# Edits to a nanobody against an archaeal TfoX N-terminal domain-containing protein

The binder covers a patch of strands and neighboring loops on its target, a TfoX N-terminal domain-containing protein from Archaea. The patch mixes methionine, leucine and tyrosine side chains with charged groups and exposed backbone. All structures and outcomes here come from computation rather than experiment.

Target sequence: MPSGANSLEKVRSVLPEITARKMMGEYLLYMDGILFGGIYDDRLLLKITKASSTMLKEYDSALPYDGGGEMILFSEPYDEELLKKVVMAMVPELRK

Starting nanobody sequence: QVQLVETGGGLVQPGGSLKLSCAASGSISDFRYMGWYRQAPGKQRELVATMNSSGRTESEDSVKGRFTISRDNAKNTVYLQMNSLKPEDTAVYYCNALYIGGNGDEYWGQGTQVTVSS

Modelled complex:
């Protein structure tokens, strides 16, 4: 299902530095030009990295779409400080 | 590591047609999005058309009705059929593929020049 602009605004309120690319009702999220996750059916999903898997051990996995790879579901209500920390830690890992 | 190679660019008169091809070194059915972007000199790269893994397509308004994206999974190739070409379509056209989830990433081709001029 398409994600609404309100979902993007919630994420931008926590991470104002991100850029987003909208594609067919999904949002791809970039920090410093690095794709770290996206918004799929109004769900914030983060790529699985050493940092995200370690820092978000108690968060569920989810598929962004049928046939996609697993991602970490960063469920609402957002732990804003944790989200900031995990995304900042993920970016250096993904730049490679 | 996936490689994307574009072909089919060239010089064409206004009103003409071209068909671009993007051959992938791996299975294209694994990508969430495959599509075409273009960049004219001094401008930002912009989306032209994209297709998701379910076969849905989306095109930029200025090319709707003129450009059609399609794919052939057996050949691991995505196409952009460009009709009714205009001078403002002149740009380098890039193939883009995006895998979402896990350790997936974004891949770009080297680009192919399309020039629409008398």
């Amino acid at each position: 299902m398409p994600s609404g602009a309100n979902s993007l605004e919630k994420v931008r309120s926590v991470l104002p530095e991100i850029t987003a690319r909208k594609m067919m009702g999904e949002y791809l999220l970039y920090m410093d030009g690095i794709l770290f996750g996206g918004i799929y059916d109004d769900r914030l999903l983060l790529k699985i990295t050493k940092a995200s898997s370690t820092m978000l051990k108690e968060y569920d996995s989810a598929l962004p779409y049928d046939g996609g790879g697993e991602m970490i579901l960063f469920s609402e209500p957002y732990d804003e400080e944790l989200l900031k920390k995990v995304v900042m830690a993920m970016v250096p890992e993904l730049r490679k | 590591q996936v490689q994307l190679v574009e072909t089919g660019g060239g010089l064409v008169q206004p009103g003409g047609s071209l068909k671009l091809s993007c051959a992938a070194s791996g299975s294209i059915s694994d990508f969430r999005y495959m599509g075409w972007y273009r960049q004219a000199p001094g401008k930002q790269r912009e989306l032209v058309a994209t297709m998701n893994s379910s076969g849905r397509t989306e095109s930029e308004d200025s090319v709707k009705g003129r450009f059609t994206i399609s794919r052939d999974n057996a050949k691991n190739t995505v196409y952009l059929q460009m009709n009714s070409l205009k001078p403002e379509d002149t740009a380098v056209y890039y193939c883009n593929a995006l895998y979402i989830g896990g350790n997936g990433d974004e891949y770009w081709g080297q680009g192919t020049q399309v020039t629409v001029s008398s």

Numbering runs sequentially along each chain, not by an antibody scheme. At the start, the binder's CDR1 and CDR2 loops lie against target M23 and M24, while CDR3 reaches target R21, L28, Y40 and K47. Each variant is made from the template, the best design so far, and compared with it.

1. When R32Q and D105N are modeled, the complex with the target is stabilized. In CDR1, R32 forms a salt bridge with target E26, whereas Q32 lies against target G68 and hydrogen-bonds to the G69 backbone, with its own backbone bonding to target Y65. Binder Y33 switches its hydrogen bonding from target M23 and E26 to Y40. Position 105 in CDR3 makes little contact either way, so the CDR1 rearrangement may matter more, though neither edit is isolated. Both enter the template.

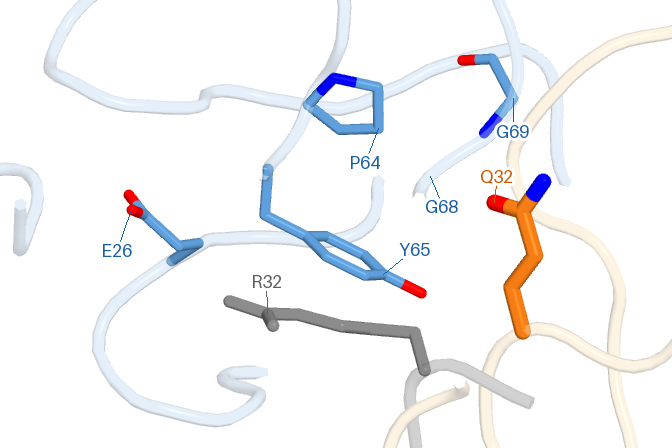
R32Q near target E26, Y65, G68 and G69, with the old side chain gray, the new one orange and target residues blue. In every panel, a dashed line is a polar contact in that particular model; the description keeps to bonds found in a majority of the models.

2. The interface after Q32R and N52R is plausibly less stable in the model. Both arginines form salt bridges with target E26, but the binder shifts, losing the hydrogen bonds from its Y33 to target Y40 and from its S53 to target Y65. Pairing with E26 seems to draw the binder away from a better arrangement. The template stays.

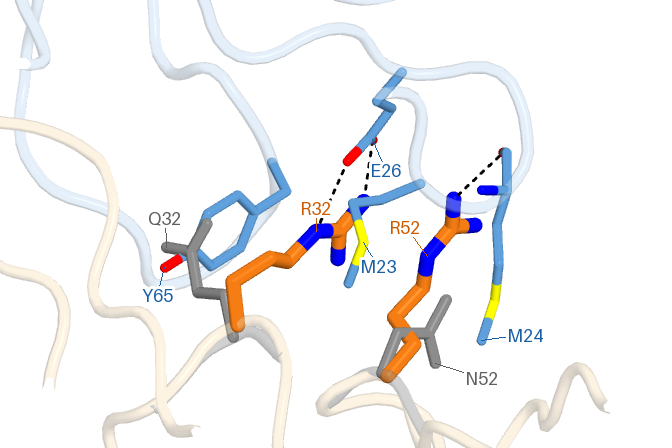
Q32R and N52R near target M24, E26 and Y65, with the old binder laid onto the new pose.

3. If Y33I and N105Y are made, the binder is predicted to bind far worse. In the template, Y33 of CDR1 rests against target M23 and M24 and hydrogen-bonds to Y40, while binder N105 only grazes target L94. The variant cannot be placed reliably, so its contacts are unknown. Isoleucine lacks the reach and hydroxyl of tyrosine, but added bulk at 105 could also contribute.

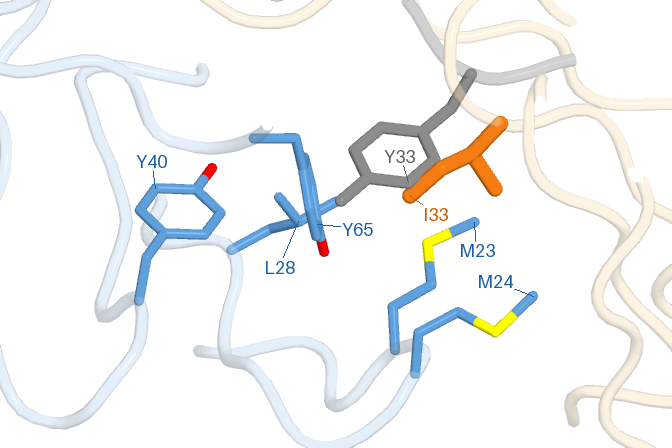
Y33I beside target M23, M24, L28 and Y40.

4. The E58D and N103S variant is expected to leave the binder about as able to bind the target. The shorter D58 still touches target M24 but no longer hydrogen-bonds to its backbone, and binder S54 loses its bond to target D66. In CDR3, position 103 gives up a faint contact with target I48. These contacts appear dispensable, and neither edit is kept.

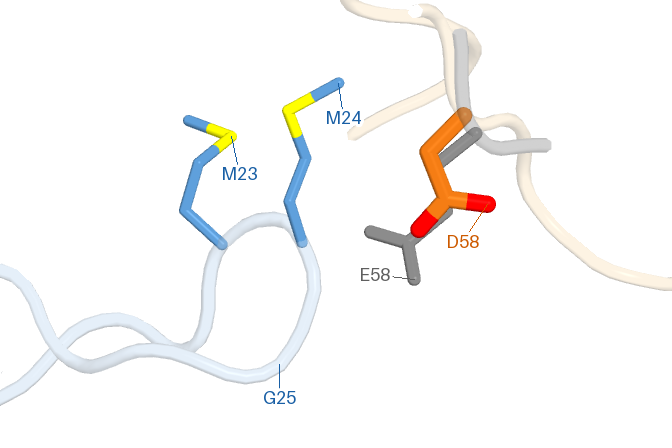
E58D beside target M23, M24 and G25.

5. Within the binder, Y33L and G102T greatly decrease predicted affinity for the target. No dependable bound structure emerges. Leucine is hydrophobic but cannot reproduce the hydrogen bond from Y33 to target Y40. Binder G102 only brushes target K47, I48 and E70, yet a branched threonine could restrict the shape of CDR3, so either edit may be responsible.

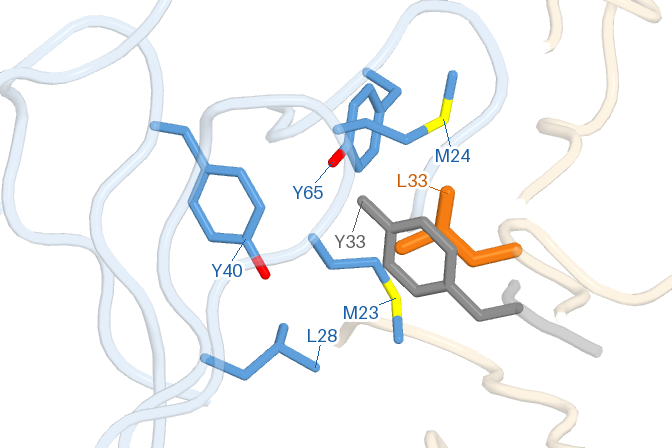
Y33L beside target M23, M24, Y40 and Y65.

6. When Q32S and Y99V are modeled, the complex is stabilized. S32 keeps the backbone hydrogen bond to target Y65 while giving up the glutamine's contacts with target G68 and G69. In CDR3, Y99 hardly meets target L35 and K47, whereas V99 bonds to K47 through its backbone. A smaller side chain may let the main chain settle against that lysine. Both edits join the template.

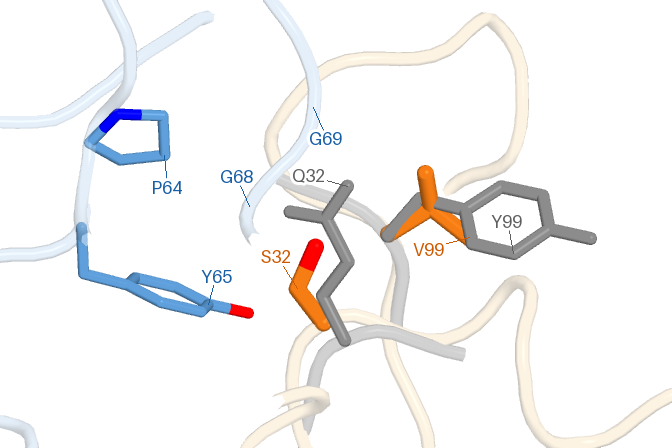
Q32S and Y99V, with target P64, Y65, G68 and G69.

7. The modeled interface after S32Q and S54N is plausibly less stable. Locally it gains, as Q32 leans on target Y65 and N54 hydrogen-bonds to the target D66 backbone. In CDR3, however, L98 parts from target L28, and I100 from target L35 and G37. The lost hydrophobic packing probably outweighs the new loop contacts, and the template is unchanged.

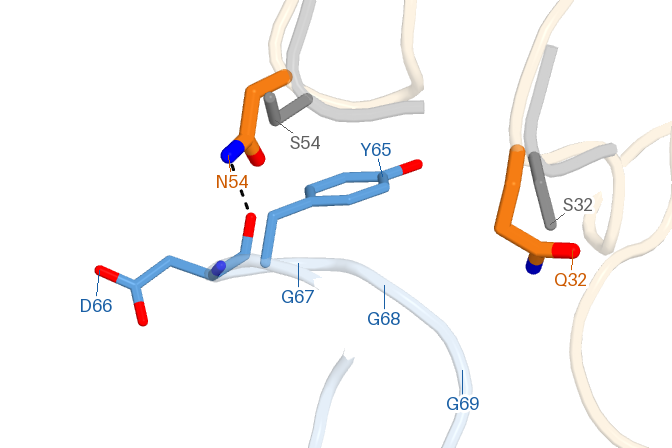
S32Q and S54N along the target loop from Y65 to G69.

8. If Y33K and G101R are made, the binder is expected to bind far worse. The model finds no trustworthy placement for it. Lysine puts a charge where the Y33 ring lies among target M23, M24 and Y40, and arginine replaces a CDR3 glycine close to target K47. Burial of charge, repulsion and crowding are all possible causes.

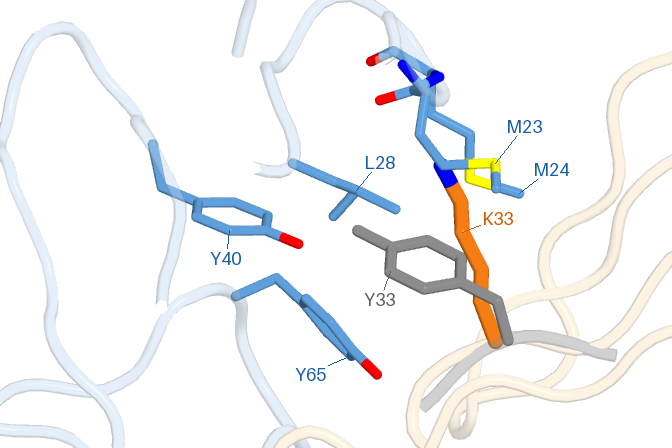
Y33K near target M23, M24 and Y40, with the variant laid onto the earlier design's pose.

9. The S53R and G102K variant is predicted to leave the binder less able to bind. In CDR2, R53 stays against target Y65 but lacks the serine's hydrogen bond to the target G67 backbone. K102 reaches target I48, while the binder backbone at 100 and 102 stops bonding to target K47. Long, positive side chains seem to disturb close polar contacts that the small residues allow.

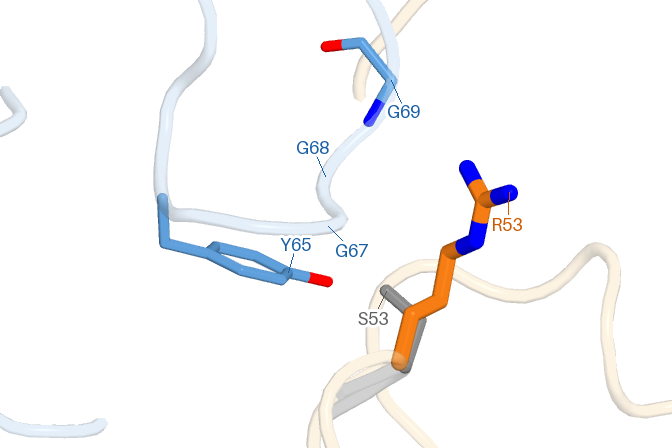
S53R beside target Y65, G67, G68 and G69.

10. Within the binder, S32T and Y33D leave computed affinity about the same. T32 makes no lasting contact. D33 gives up target M24 and Y40 but still touches M23 and hydrogen-bonds to Y65. Binder F31 now lies along target G67 to G69, while binder N96 loses its bond to target R21. The new CDR1 contacts may compensate for the missing ring, so tyrosine is not strictly required. Neither edit is kept.

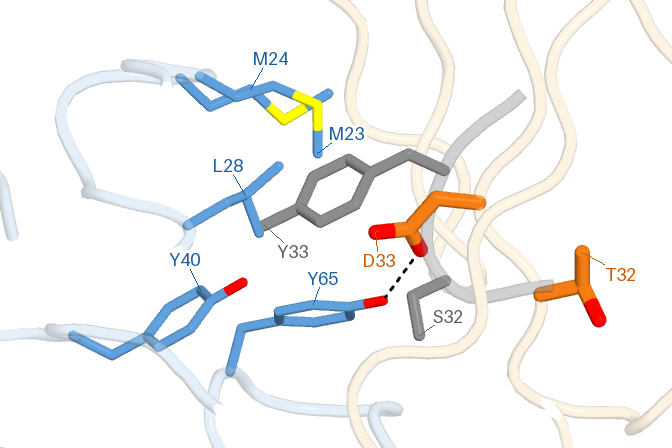
Y33D and S32T near target M23, M24, Y40 and Y65.

11. When N52I and G104E are modeled, the complex is destabilized. I52 touches target M24 and Y65 as the asparagine does, and E104 retains the backbone hydrogen bond to target K47. The contacts do not explain the result, although losing a flexible glycine might strain CDR3.

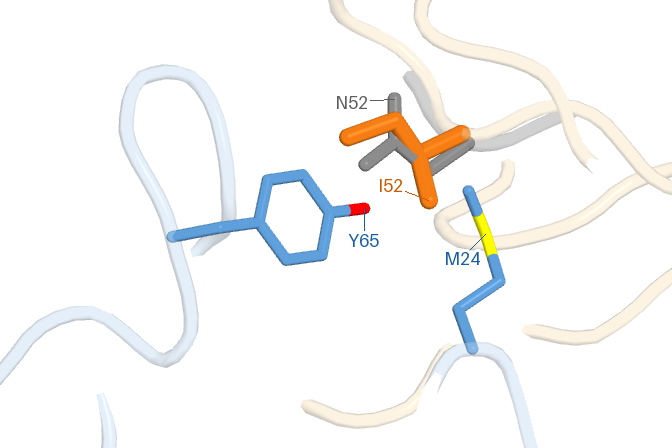
N52I beside target M24 and Y65.

12. The interface after Y33R and N52S is predicted to be far less stable. With no reliable model of this complex, only the old contacts are known: Y33 sits among target M23, M24 and Y40, and N52 against target M24 and Y65. A long, charged arginine plausibly suits this largely nonpolar patch poorly, and serine offers it less surface than asparagine.

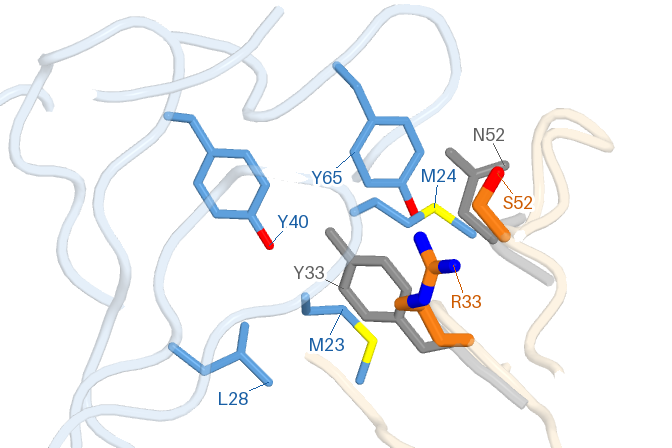
Y33R and N52S near target M23, M24, Y40 and Y65, with the variant laid onto the earlier design's pose.

13. If N52S and S53D are made, the binder is predicted to bind worse. S52 keeps target M24 but loses Y65, and D53 bonds to target Y65 but no longer to G67. Binder S32 also loses its bond to Y65, and Y33 parts from target Y40, suggesting that CDR2 helps position CDR1. Since N52S still permits a defined complex here, Y33R is the likelier source of the larger loss in variant 12.

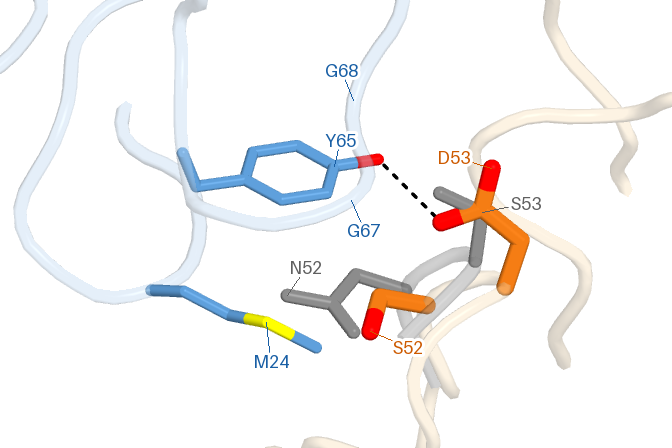
S53D and N52S near target M24, Y65, G67 and G68.

14. The V99P and I100T variant is expected to leave the binder far less able to bind. I100 nestles among target L28, L35, G37, Y40 and M71, whereas the smaller, more polar T100 only skims target G69. The backbone bonds from 99 and 100 to target K47 disappear, and binder Y33 leaves target Y40. Proline may distort CDR3 while threonine underfills the hydrophobic site.

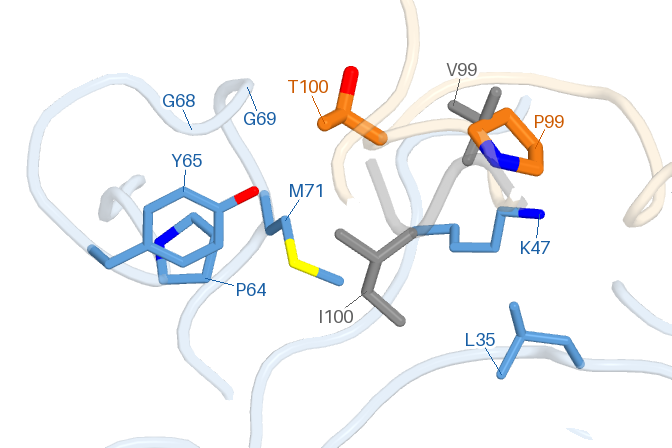
I100T and V99P near target L35, K47, G69 and M71.

15. Within the binder, L98I and I100L greatly increase predicted affinity. I98 only lightly touches target L28 and L35, where L98 packs firmly. L100 keeps target L28, Y40, M71 and the backbone bond to K47, and exchanges L35 and G37 for P64. Binder N105 now rests on target L35 and hydrogen-bonds to its backbone. These edits move side-chain branches without changing size, so better shape matching is the likely cause. Both enter the template.

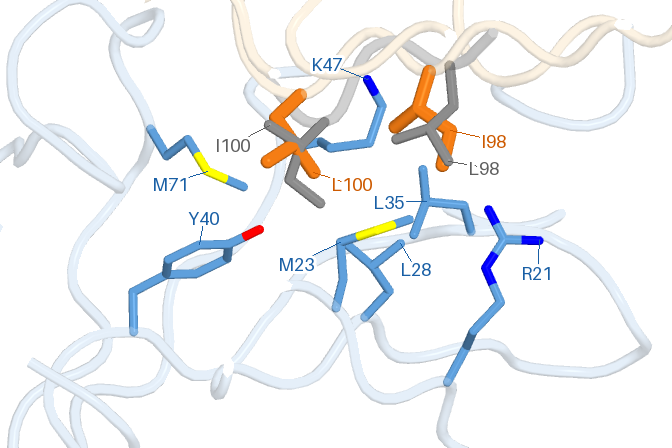
I100L and L98I among target L28, L35, Y40, K47 and M71.

16. When S32A and N96G are modeled, the complex is strongly destabilized. A32 keeps the backbone bond to target Y65 and packs against it, but binder N52 and S53 each lose some contact with that tyrosine. G96 lacks the asparagine's hydrogen bond to target R21. Variant 10 loses that bond without net cost, so a glycine loosening the base of CDR3 may matter more.

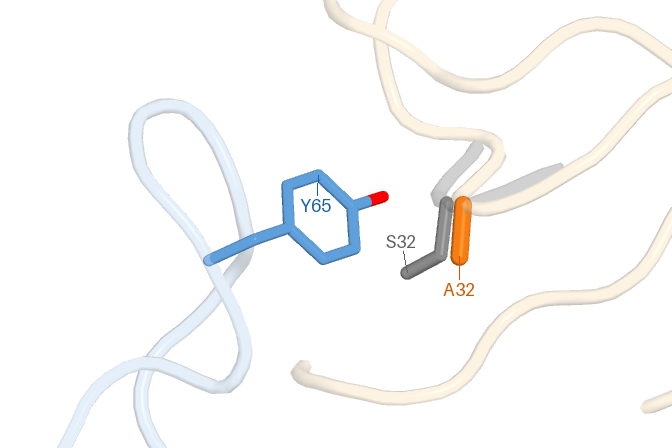
S32A beside target Y65.

17. The modeled interface after T57M and E106W is plausibly far less stable. Position 57 scarcely meets target M24 in either form. E106, at the end of CDR3, forms a salt bridge with target R21 and hydrogen-bonds to Y30, whereas W106 merely lies against Y30. Bonds from binder N96 to target R21 and from N105 to target L35 also vanish. Disruption of this polar network is the likeliest explanation.

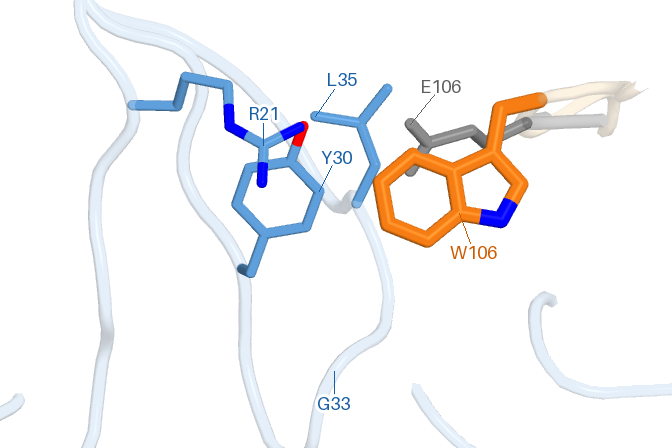
E106W near target R21, Y30, G33 and L35.

18. If S54D and R56K are made, the binder is predicted to bind about equally well. Position 54 exchanges a hydrogen bond to the target D66 backbone for packing against Y65, and K56 touches target M24 as the arginine does. Target R21 loses its bond to binder N96 but gains packing from framework Y37. The trades appear to balance, and the template stays.

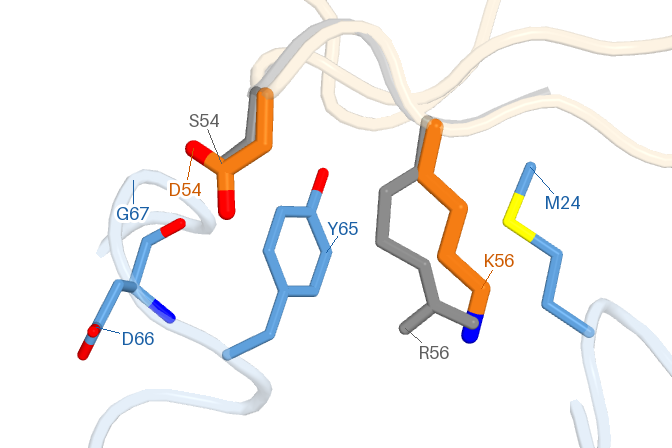
S54D and R56K near target M24, Y65, D66 and G67.

19. The R56V and N105D variant is expected to leave the binder far less able to bind. V56 hardly reaches target M24. D105 loses the asparagine's packing against target L35 and K47 and its bond to the L35 backbone, retaining only a glancing contact with target L94. A charged aspartate side chain cannot donate a hydrogen bond, which may explain this, though R56V could share the responsibility.

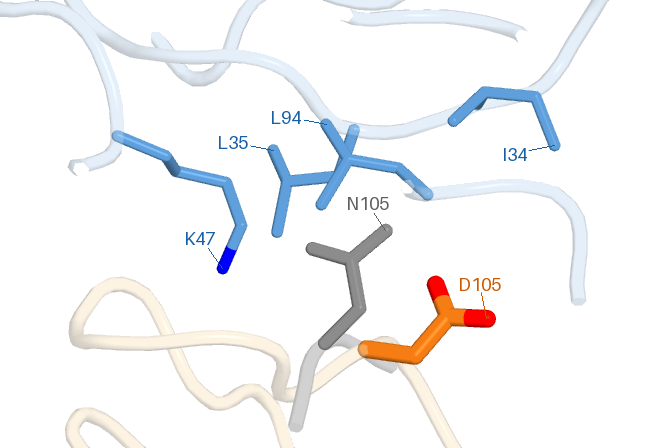
N105D near target I34, L35, K47 and L94.

The best design overall is variant 15, which carries R32S, L98I, Y99V, I100L and D105N and is predicted to bind far better than the starting nanobody.

Final sequence: QVQLVETGGGLVQPGGSLKLSCAASGSISDFSYMGWYRQAPGKQRELVATMNSSGRTESEDSVKGRFTISRDNAKNTVYLQMNSLKPEDTAVYYCNAIVLGGNGNEYWGQGTQVTVSS

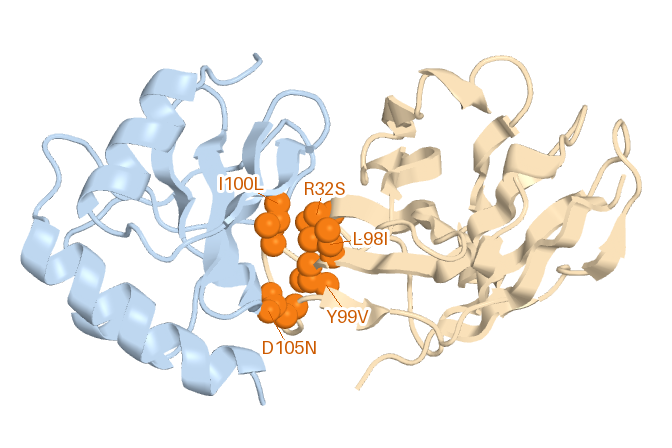
The whole final complex, with the target pale blue, the binder pale orange and side chains that differ from the start as orange spheres.

The predictions favor a binder whose CDR3 fits the hydrophobic face of the target's strands. Leucine at binder position 100, paired with isoleucine at 98, meets target L28, Y40, P64 and M71, while the backbone at V99, L100 and G104 bonds to target K47. Beside these, they favor a neutral amide at 105 for the target L35 backbone, glutamate at 106 for target R21 and Y30, and keeping asparagine at 96.

In CDR1 and CDR2, they favor tyrosine at 33 against target M23, M24 and Y40, with small polar residues at 32, 52 and 53 around target Y65. Aspartate at 33 is tolerated alongside T32, as are modest polar swaps at 54, 56, 58 and 103. Because the edits come in pairs, the cautions are provisional: avoid aliphatic or positive residues at 33, arginines at 32, 52 and 53, proline at 99 with threonine at 100, and larger residues in place of the CDR3 glycines.